# Mutations in a minibinder against a Pseudomonas HEPN domain protein

A phenylalanine at the start of a helix offers its aromatic ring to the binder, with a run of isoleucines just beyond it. This site belongs to the target, a HEPN domain-containing protein from Pseudomonas, possibly shown here as a single domain.

Target sequence: MVSVAISRFQQQMDNAEKLRQTQTSKNQNIEKQIYYQASLAATVAAWDSYIKAVTNEFISKTFSRSSDSFYLIIHNSLQIQFKEKTKRLNTPSFDNARNYILEFTGYDPIADWGFPKLNWSHFQVKNRLEEILKVRHSFAHGFPTPPLPWTTSTTGGGPRLKLDDMKFNELIITHLVKTTDSKLEIYLSNNFGLNF

Starting binder, a helical design of 78 residues: SEEMEEEEKALNPKDPHSKMLLDALKQIKKGNKKKAAKILKQLIKMFKQVKKEEKSPVMKKRINHALKFLRKTLKSVQ

Predicted structure:
């Protein structure tokens, strides 16, 4: 079984891919940057939405509707704090997403947030996610693309988004989401005897 | 406060412990701070015992969220 959250995430990533693949007139690099920026924004929004949705789904699945008032009060207080924390969570950093999941589910994703395909530890994944969020933040405030190892042009012309780096950003965020979803399902099964 | 109003709406008045919390919230509205504090201290004591007996780390964290609300409410009337 897979979460509803990951199904919605995949739909959002399909939309991000469509934006990235939008064909413009030949040699219109400026228009391509606009679509790449929109695609990155959609990718980051998918990440943000997934973290919130999978955590909410976990809380909903693990609620006991016992007639015992202690558990009703416990659940209601959790829901109020979850709603307040979720309202304040915006485009979570690596650490903020980790702490949010840990606080509300009890599962700490840090050990699972590497990228084995490239032998990346969670430190390298964290660094890349922080860079992705930094680029997205710049676009949101009308600033140019910041100079980062993967935005720097070898041909001159200043920092820009490139196709292979857009694909890699999507790959790494999708990996984080898929790993989190799989491990949360295992955690749900082991600790509650439940599935998504 | 907004948090107290949200909790009040979610509580089941037929349940004895929910009724205790509802009574405390009513006393706050009436300005009976001393009576509200007494009820809240009793609820906090009960929730501490529930936490002590709870084996699930996830449920212990959730009990901590409830205790945080109760302690914040108690502080508001002291």
């Amino acid at each position: 079984m897979v979460s509803v959250a990951i199904s919605r995430f995949q739909q959002q990533m399909d939309n991000a891919e469509k934006l990235r693949q939008t064909q413009t007139s030949k040699n219109q690099n400026i228009e391509k940057q606009i679509y790449y920026q929109a695609s990155l924004a959609a990718t980051v929004a998918a990440w943000d939405s997934y973290i919130k949705a999978v955590t909410n789904e976990f809380i909903s699945k693990t609620f006991s509707r016992s007639s015992d008032s202690f558990y009703l009060i416990i659940h209601n207080s959790l829901q109020i704090q979850f709603k307040e924390k979720t309202k304040r969570l915006n485009t979570p950093s690596f650490d903020n997403a980790r702490n949010y999941i840990l606080e509300f589910t009890g599962y700490d994703p840090i050990a699972d947030w590497g990228f084995p395909k490239l032998n990346w530890s969670h430190f390298q994944v964290k660094n890349r996610l922080e860079e992705i969020l930094k680029v997205r933040h710049s676009f949101a405030h009308g600033f140019p693309t910041p100079p980062l190892p993967w935005t720097t042009s070898t041909t001159g012309g200043g920092p820009r988004l490139k196709l292979d780096d857009m694909k890699f950003n999507e790959l790494i965020i999708t990996h984080l989401v898929k790993t989190t979803d799989s491990k949360l399902e295992i955690y749900l099964s082991n600790n509650f005897g439940l599935n998504f | 406060s907004e948090e107290m109003e949200e909790e009040e709406k979610a509580l089941n008045p037929k349940d004895p412990h929910s009724k205790m919390l509802l009574d405390a919230l009513k006393q706050i509205k009436k300005g009976n701070k001393k009576k509200a504090a007494k009820i809240l201290k009793q609820l906090i004591k009960m929730f501490k015992q529930v936490k002590k007996e709870e084996k699930s780390p996830v449920m212990k964290k959730r009990i901590n969220h409830a205790l945080k609300f109760l302690r914040k409410t108690l502080k508001s009337v002291q």

At the outset, the binder's first helix lies against the target's Asn76 and Ile80. Its second and third helices meet that phenylalanine, target Phe70, and its fourth crosses the target's Ile74, Leu78 and Gln81.

Every structure and outcome here comes from a computer prediction, with nothing measured in a lab. Each trial mutates the binder and is compared with the parent sequence, meaning the best design up to that point.

## Arginine in place of Met59

Q: What does arginine in place of Met59 do in the fourth helix?

A: It is expected to make little difference, so the parent sequence stays. Methionine rests against target Tyr71, whereas arginine finds no lasting partner, and binder Asp15 loses its hydrogen bond to target Ser69. Neither contact seems essential.

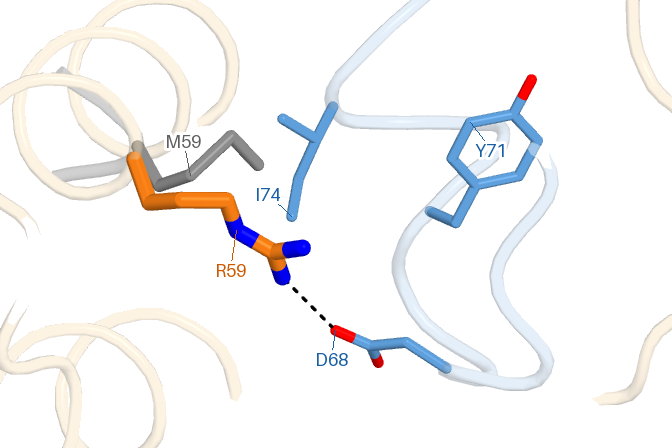
Arginine (orange) in place of Met59 (gray), with the target's Asp68, Tyr71 and Ile74 in blue. These views use one predicted model apiece and draw its polar contacts as dashes; only those that persist from model to model count as bonds in the text.

## Glycine in place of Ala10

Q: How does glycine in place of Ala10, at the end of the first helix, fare?

A: This mutation is expected to help and is carried forward. Alanine touches target Asn76 and hydrogen-bonds to it through the backbone, while glycine only grazes it. However, binder Glu7 gains hydrogen bonds to that asparagine and packing against target Ser77. Removing the methyl group may let the helix settle differently.

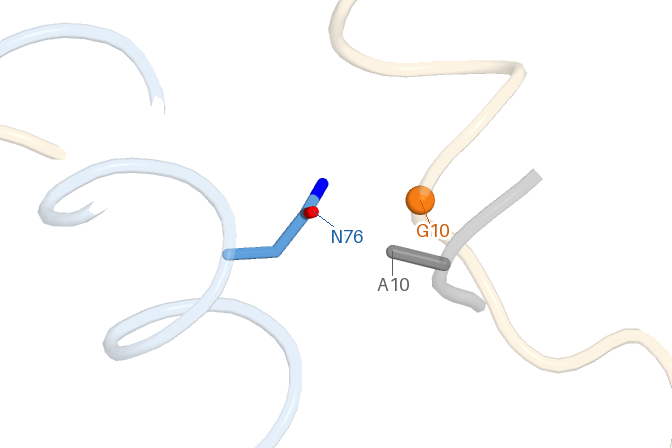
Glycine in place of Ala10, beside target Asn76.

## Serine in place of Glu7

Q: What follows from serine in place of Glu7 in the first helix?

A: Serine is expected to hurt, and glutamate stays. The backbone hydrogen bond to target Asn76 survives, but the side-chain bonds to target Asn76 and Ser77 go, as does packing against target Ser77 and Ile80. Although binder Leu11 now meets target Ile73, serine is probably too short to cover this surface.

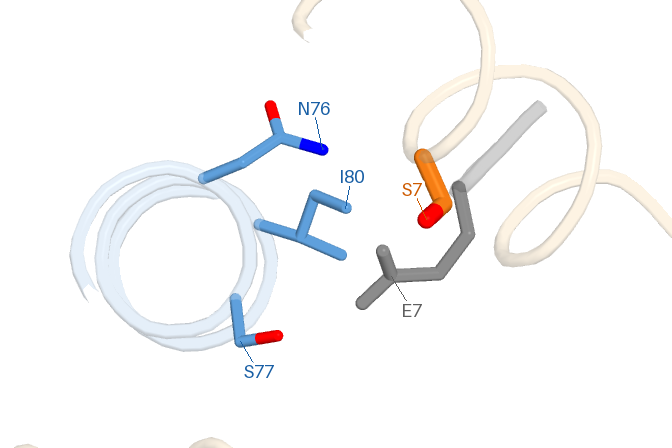
Serine in place of Glu7, with target Asn76, Ser77 and Ile80.

## Alanine in place of Val50, isoleucine in place of Val58

Q: What if the third helix takes alanine in place of Val50, and the fourth isoleucine in place of Val58?

A: Together they are expected to hurt, and neither is kept. Position 50 still touches target Phe70. Position 58 retains target Thr105 and Phe192 but loses Tyr187, and binder Asp15 no longer hydrogen-bonds to target Ser69. Either change in size could be responsible.

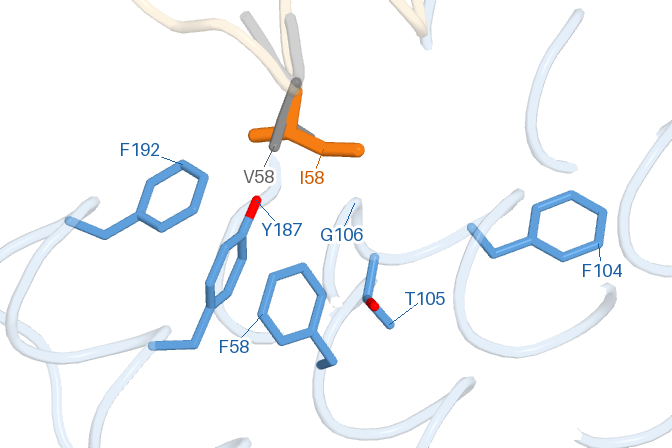
Isoleucine in place of Val58, with target residues including Thr105, Tyr187 and Phe192.

## Threonine in place of Arg62

Q: How does the design respond to threonine in place of Arg62 in the fourth helix?

A: The mutation is expected to hurt greatly and is dropped. Arginine lies against target Leu78 and hydrogen-bonds to both the side chain and backbone of the target's Thr62. A short replacement presumably cannot reach that far, but the variant has no reliably predicted placement from which to read new contacts.

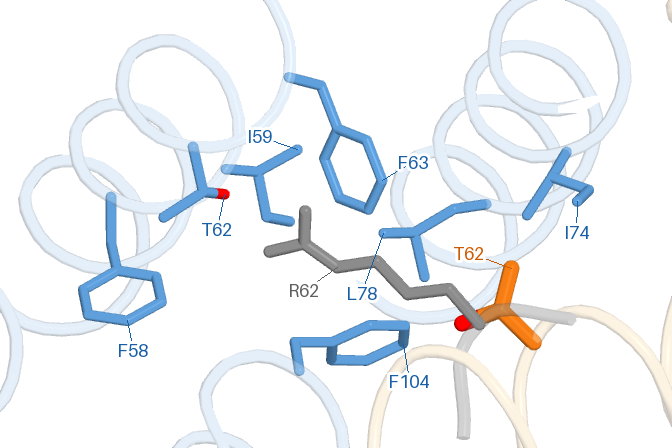
Threonine in place of binder Arg62, with target residues including Thr62, Ile74 and Leu78.

## Methionine in place of Glu7

Q: What about methionine in place of Glu7 in the first helix?

A: Methionine is expected to help, and it joins the parent sequence. It trades glutamate's hydrogen bonds for packing along the target's Asn76, Ser77 and Ile80. Nearby, binder Glu3 meets target Ile80, binder Leu11 meets target Leu72, and the binder's Gly10 backbone bonds to target Asn76, though some hydrogen bonds farther away disappear. Taken with the serine result, this suggests that length and nonpolar surface matter more here than polarity.

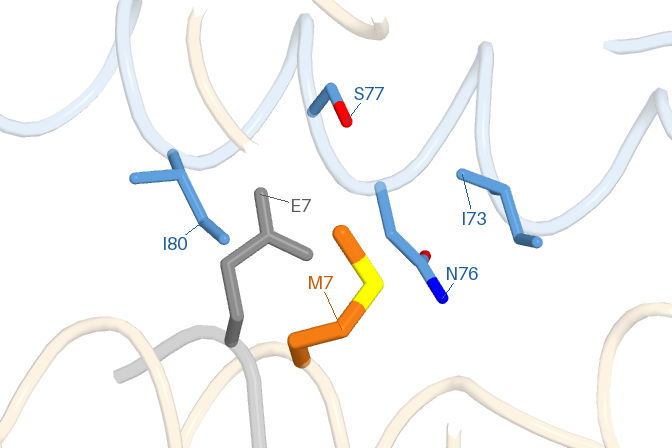
Methionine in place of Glu7, with target Ile73, Asn76, Ser77 and Ile80.

## Threonine in place of Arg62, methionine in place of Ile63

Q: What happens when threonine in place of Arg62 comes with methionine in place of Ile63?

A: The pair is expected to hurt severely and is set aside. Both new side chains touch target Ile74, as isoleucine does, but arginine's contacts with target Thr62 and Leu78 vanish. Binder Asp15 and His17 also lose interactions with target Ser69. Given the earlier trial of threonine alone, the missing arginine is the likely cause.

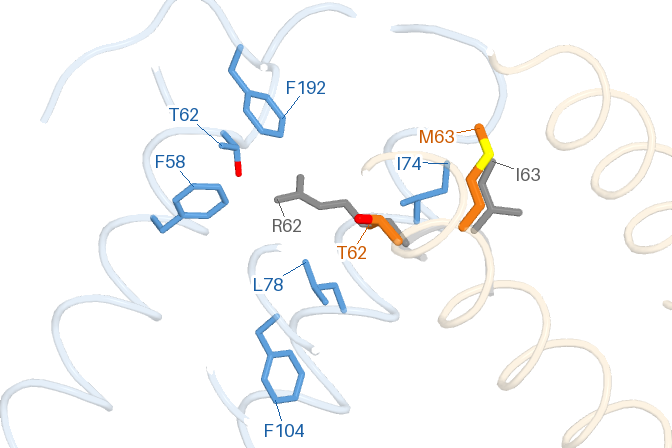
Threonine in place of Arg62 and methionine in place of Ile63, with target residues including Thr62, Ile74 and Leu78.

## Aspartate in place of Glu3

Q: What is the effect of aspartate in place of Glu3, early in the first helix?

A: No real change is expected, and the parent sequence stands. Both acids lean on target Ile80 and sit near the negative charge of target Glu84, so shortening the side chain probably leaves any repulsion intact.

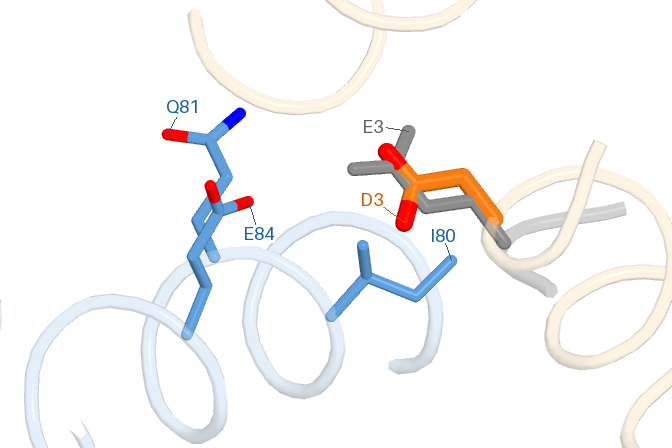
Aspartate in place of Glu3, with target Ile80, Gln81 and Glu84.

## Valine in place of Ile63

Q: How does valine in place of Ile63 fare in the fourth helix?

A: It is expected to be neutral and is not adopted. Valine touches target Ile74 just as isoleucine does, suggesting that the extra carbon adds little.

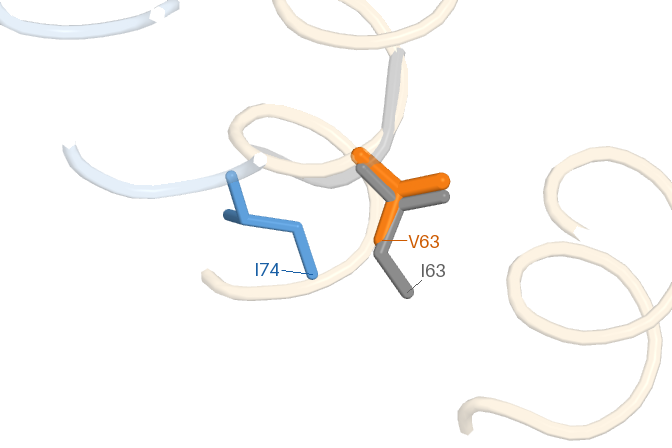
Valine in place of Ile63, beside target Ile74.

## Threonine in place of His17

Q: What does threonine in place of His17 do in the second helix?

A: Threonine is expected neither to help nor to hurt, so histidine remains. It preserves the hydrogen bonds to target Ser69 and the packing against target Ser69 and Phe70, while also reaching target Ile73. Either polar side chain appears to serve.

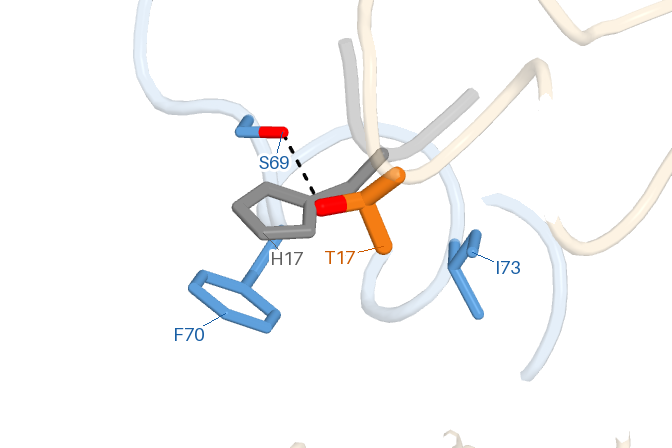
Threonine in place of His17, with target Ser69, Phe70 and Ile73.

## Valine in place of Phe47

Q: And valine in place of Phe47, in the third helix?

A: Little effect is expected, and the parent sequence is unchanged. The binder's ring spans target Phe70, Ile73 and Ile74, of which valine reaches only Phe70. Binder Glu3 also ceases to sit near target Glu84. The contacts do not explain why the lost packing costs so little.

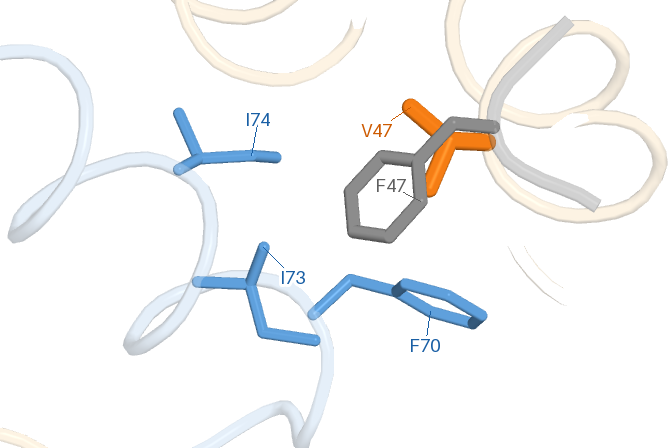
Valine in place of Phe47, with target Phe70, Ile73 and Ile74.

## Histidine in place of Lys68

Q: What comes of histidine in place of Lys68 in the fourth helix?

A: Predicted binding is about the same, so lysine stays. Histidine keeps lysine's packing against target Gln81 without its hydrogen bond. That bond may be worth little because water can satisfy the same groups.

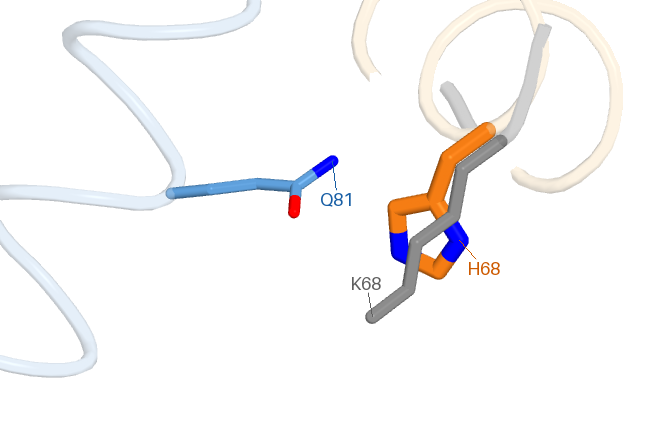
Histidine in place of Lys68, beside target Gln81.

## Leucine in place of Lys61

Q: How does the design respond to leucine in place of Lys61 in the fourth helix?

A: Leucine is expected to help and enters the parent sequence. Lysine merely brushes target Leu102 and Gly106, whereas leucine settles against target Glu103. Even glutamate has nonpolar carbons, and leucine may fit against them more snugly than a flexible lysine.

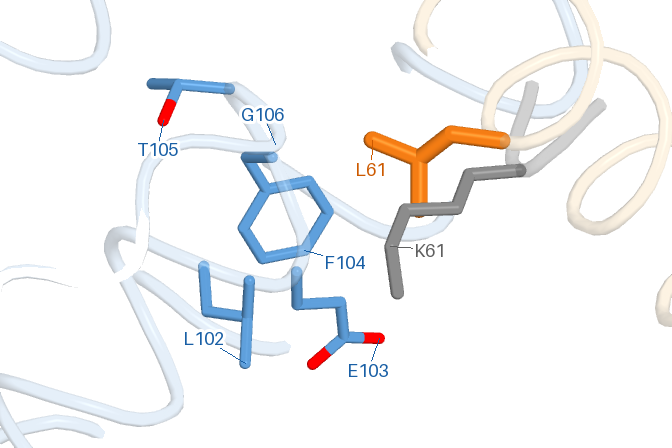
Leucine in place of Lys61, with the target's Leu102 through Gly106.

## Glycine in place of Glu3, leucine in place of Val50

Q: What if the first helix takes glycine in place of Glu3, and the third leucine in place of Val50?

A: The combination is expected to help, and both are carried forward. Glycine gives up most of the contact with target Ile80, while leucine maintains the one with target Phe70. Binder Arg62 gains packing against target Phe192, and binder Ile63 leaves target Ile74. Removing an acid near target Glu84 or filling more space beside the ring could each contribute, but no trial separates them.

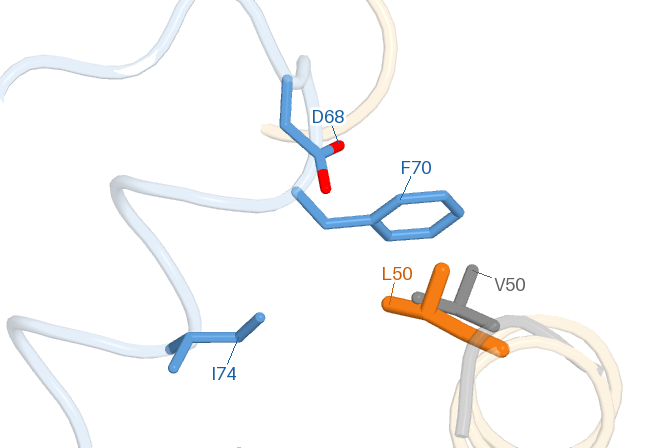
Leucine in place of Val50, with target Asp68, Phe70 and Ile74.

## Glutamine in place of Ala66

Q: What does glutamine in place of Ala66 do in the fourth helix?

A: It is expected to hurt a great deal, so alanine is retained. Alanine touches target Ile74; glutamine adds target Ile73 and Ser77, with a hydrogen bond to the serine. Elsewhere, binder Met59 meets target Tyr71, but binder Leu11, Leu21 and Arg62 part from target Leu72, Ile73 and Phe192, respectively. The larger side chain may wedge the surfaces out of alignment.

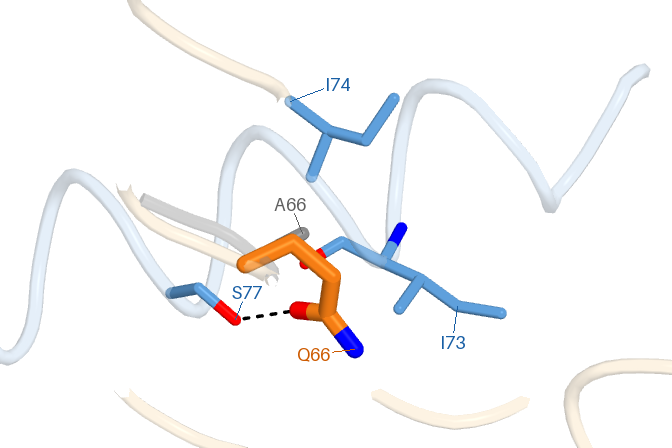
Glutamine in place of Ala66, with target Ile73, Ile74 and Ser77.

## Histidine in place of Leu61

Q: How does histidine in place of Leu61 compare?

A: This mutation is expected to hurt, and leucine stays. Histidine still touches target Glu103, adds target Gly106, and hydrogen-bonds to the target backbone at Leu102 and Glu103. Yet binder His65 loses target Ser77, and binder Phe69 loses target Ile80. The new bonds may come at the expense of packing farther along the fourth helix.

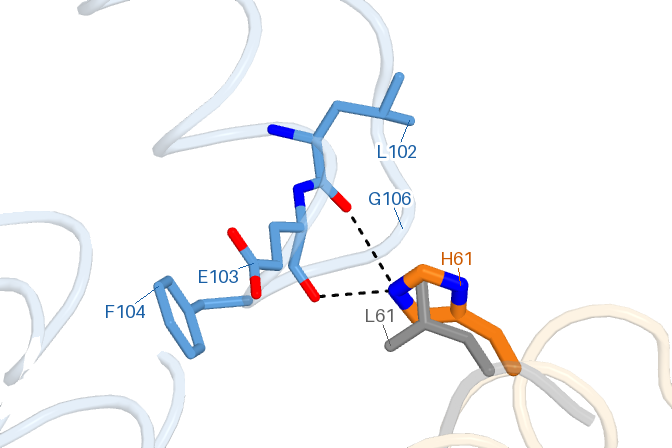
Histidine in place of Leu61, with target Leu102, Glu103, Phe104 and Gly106.

## Aspartate in place of Phe47

Q: What follows from aspartate in place of Phe47 in the third helix?

A: Aspartate is expected to hurt and is not kept. It holds on to target Phe70 but loses Ile73 and Ile74, and binder Arg62 loses its bond to the backbone of target Thr62. Valine sheds the same packing harmlessly in an earlier parent sequence, so the likelier problem is a charge against a hydrophobic patch.

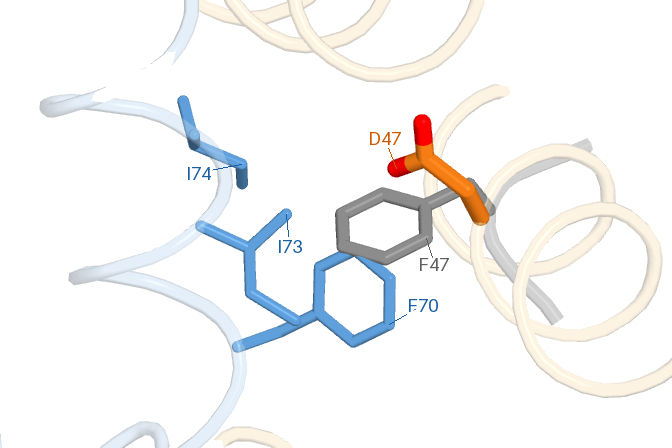
Aspartate in place of Phe47, with target Phe70, Ile73 and Ile74.

## What this target wants from a binder

The best design of the series has glycine in place of Glu3, methionine in place of Glu7, glycine in place of Ala10, leucine in place of Val50 and leucine in place of Lys61. Together these are expected to help greatly relative to the start, and the interface is predicted with confidence.

Final sequence: SEGMEEMEKGLNPKDPHSKMLLDALKQIKKGNKKKAAKILKQLIKMFKQLKKEEKSPVMKLRINHALKFLRKTLKSVQ

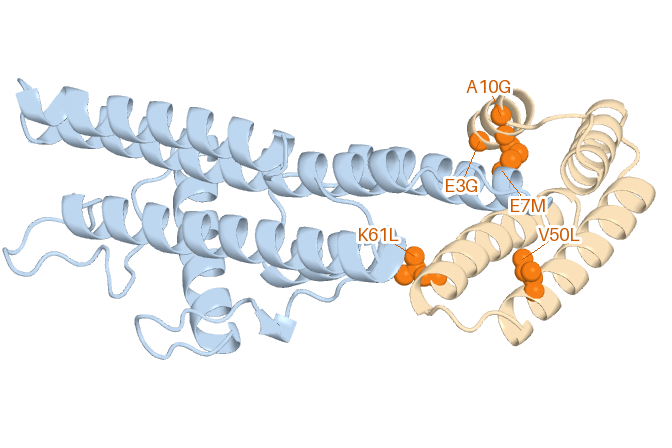
The final complex, with the target pale blue, the binder pale orange and side chains that differ from the start as orange spheres.

The predictions favor nonpolar cover for the target's Phe70, Ile73 and Ile74, supplied by binder Leu11, Leu21, Met46, Phe47, Leu50 and Ala66. In the first helix, they prefer a long methionine at position 7, lying across target Asn76, Ser77 and Ile80, and glycine at 10. In the fourth, they favor leucine at 61 against target Glu103, arginine at 62 reaching target Thr62, and a small residue at 66. Binder Val58 and His65 also make broad contact, though neither is varied alone.

Binder positions 17, 59, 63 and 68 tolerate the substitutions tried. The predictions weigh most heavily against shortening Arg62 to threonine or enlarging Ala66 to glutamine, and they also disfavor serine at 7, an acid at 47 and histidine at 61. On this surface, they favor preserving the surrounding packing over adding a hydrogen bond that disturbs it.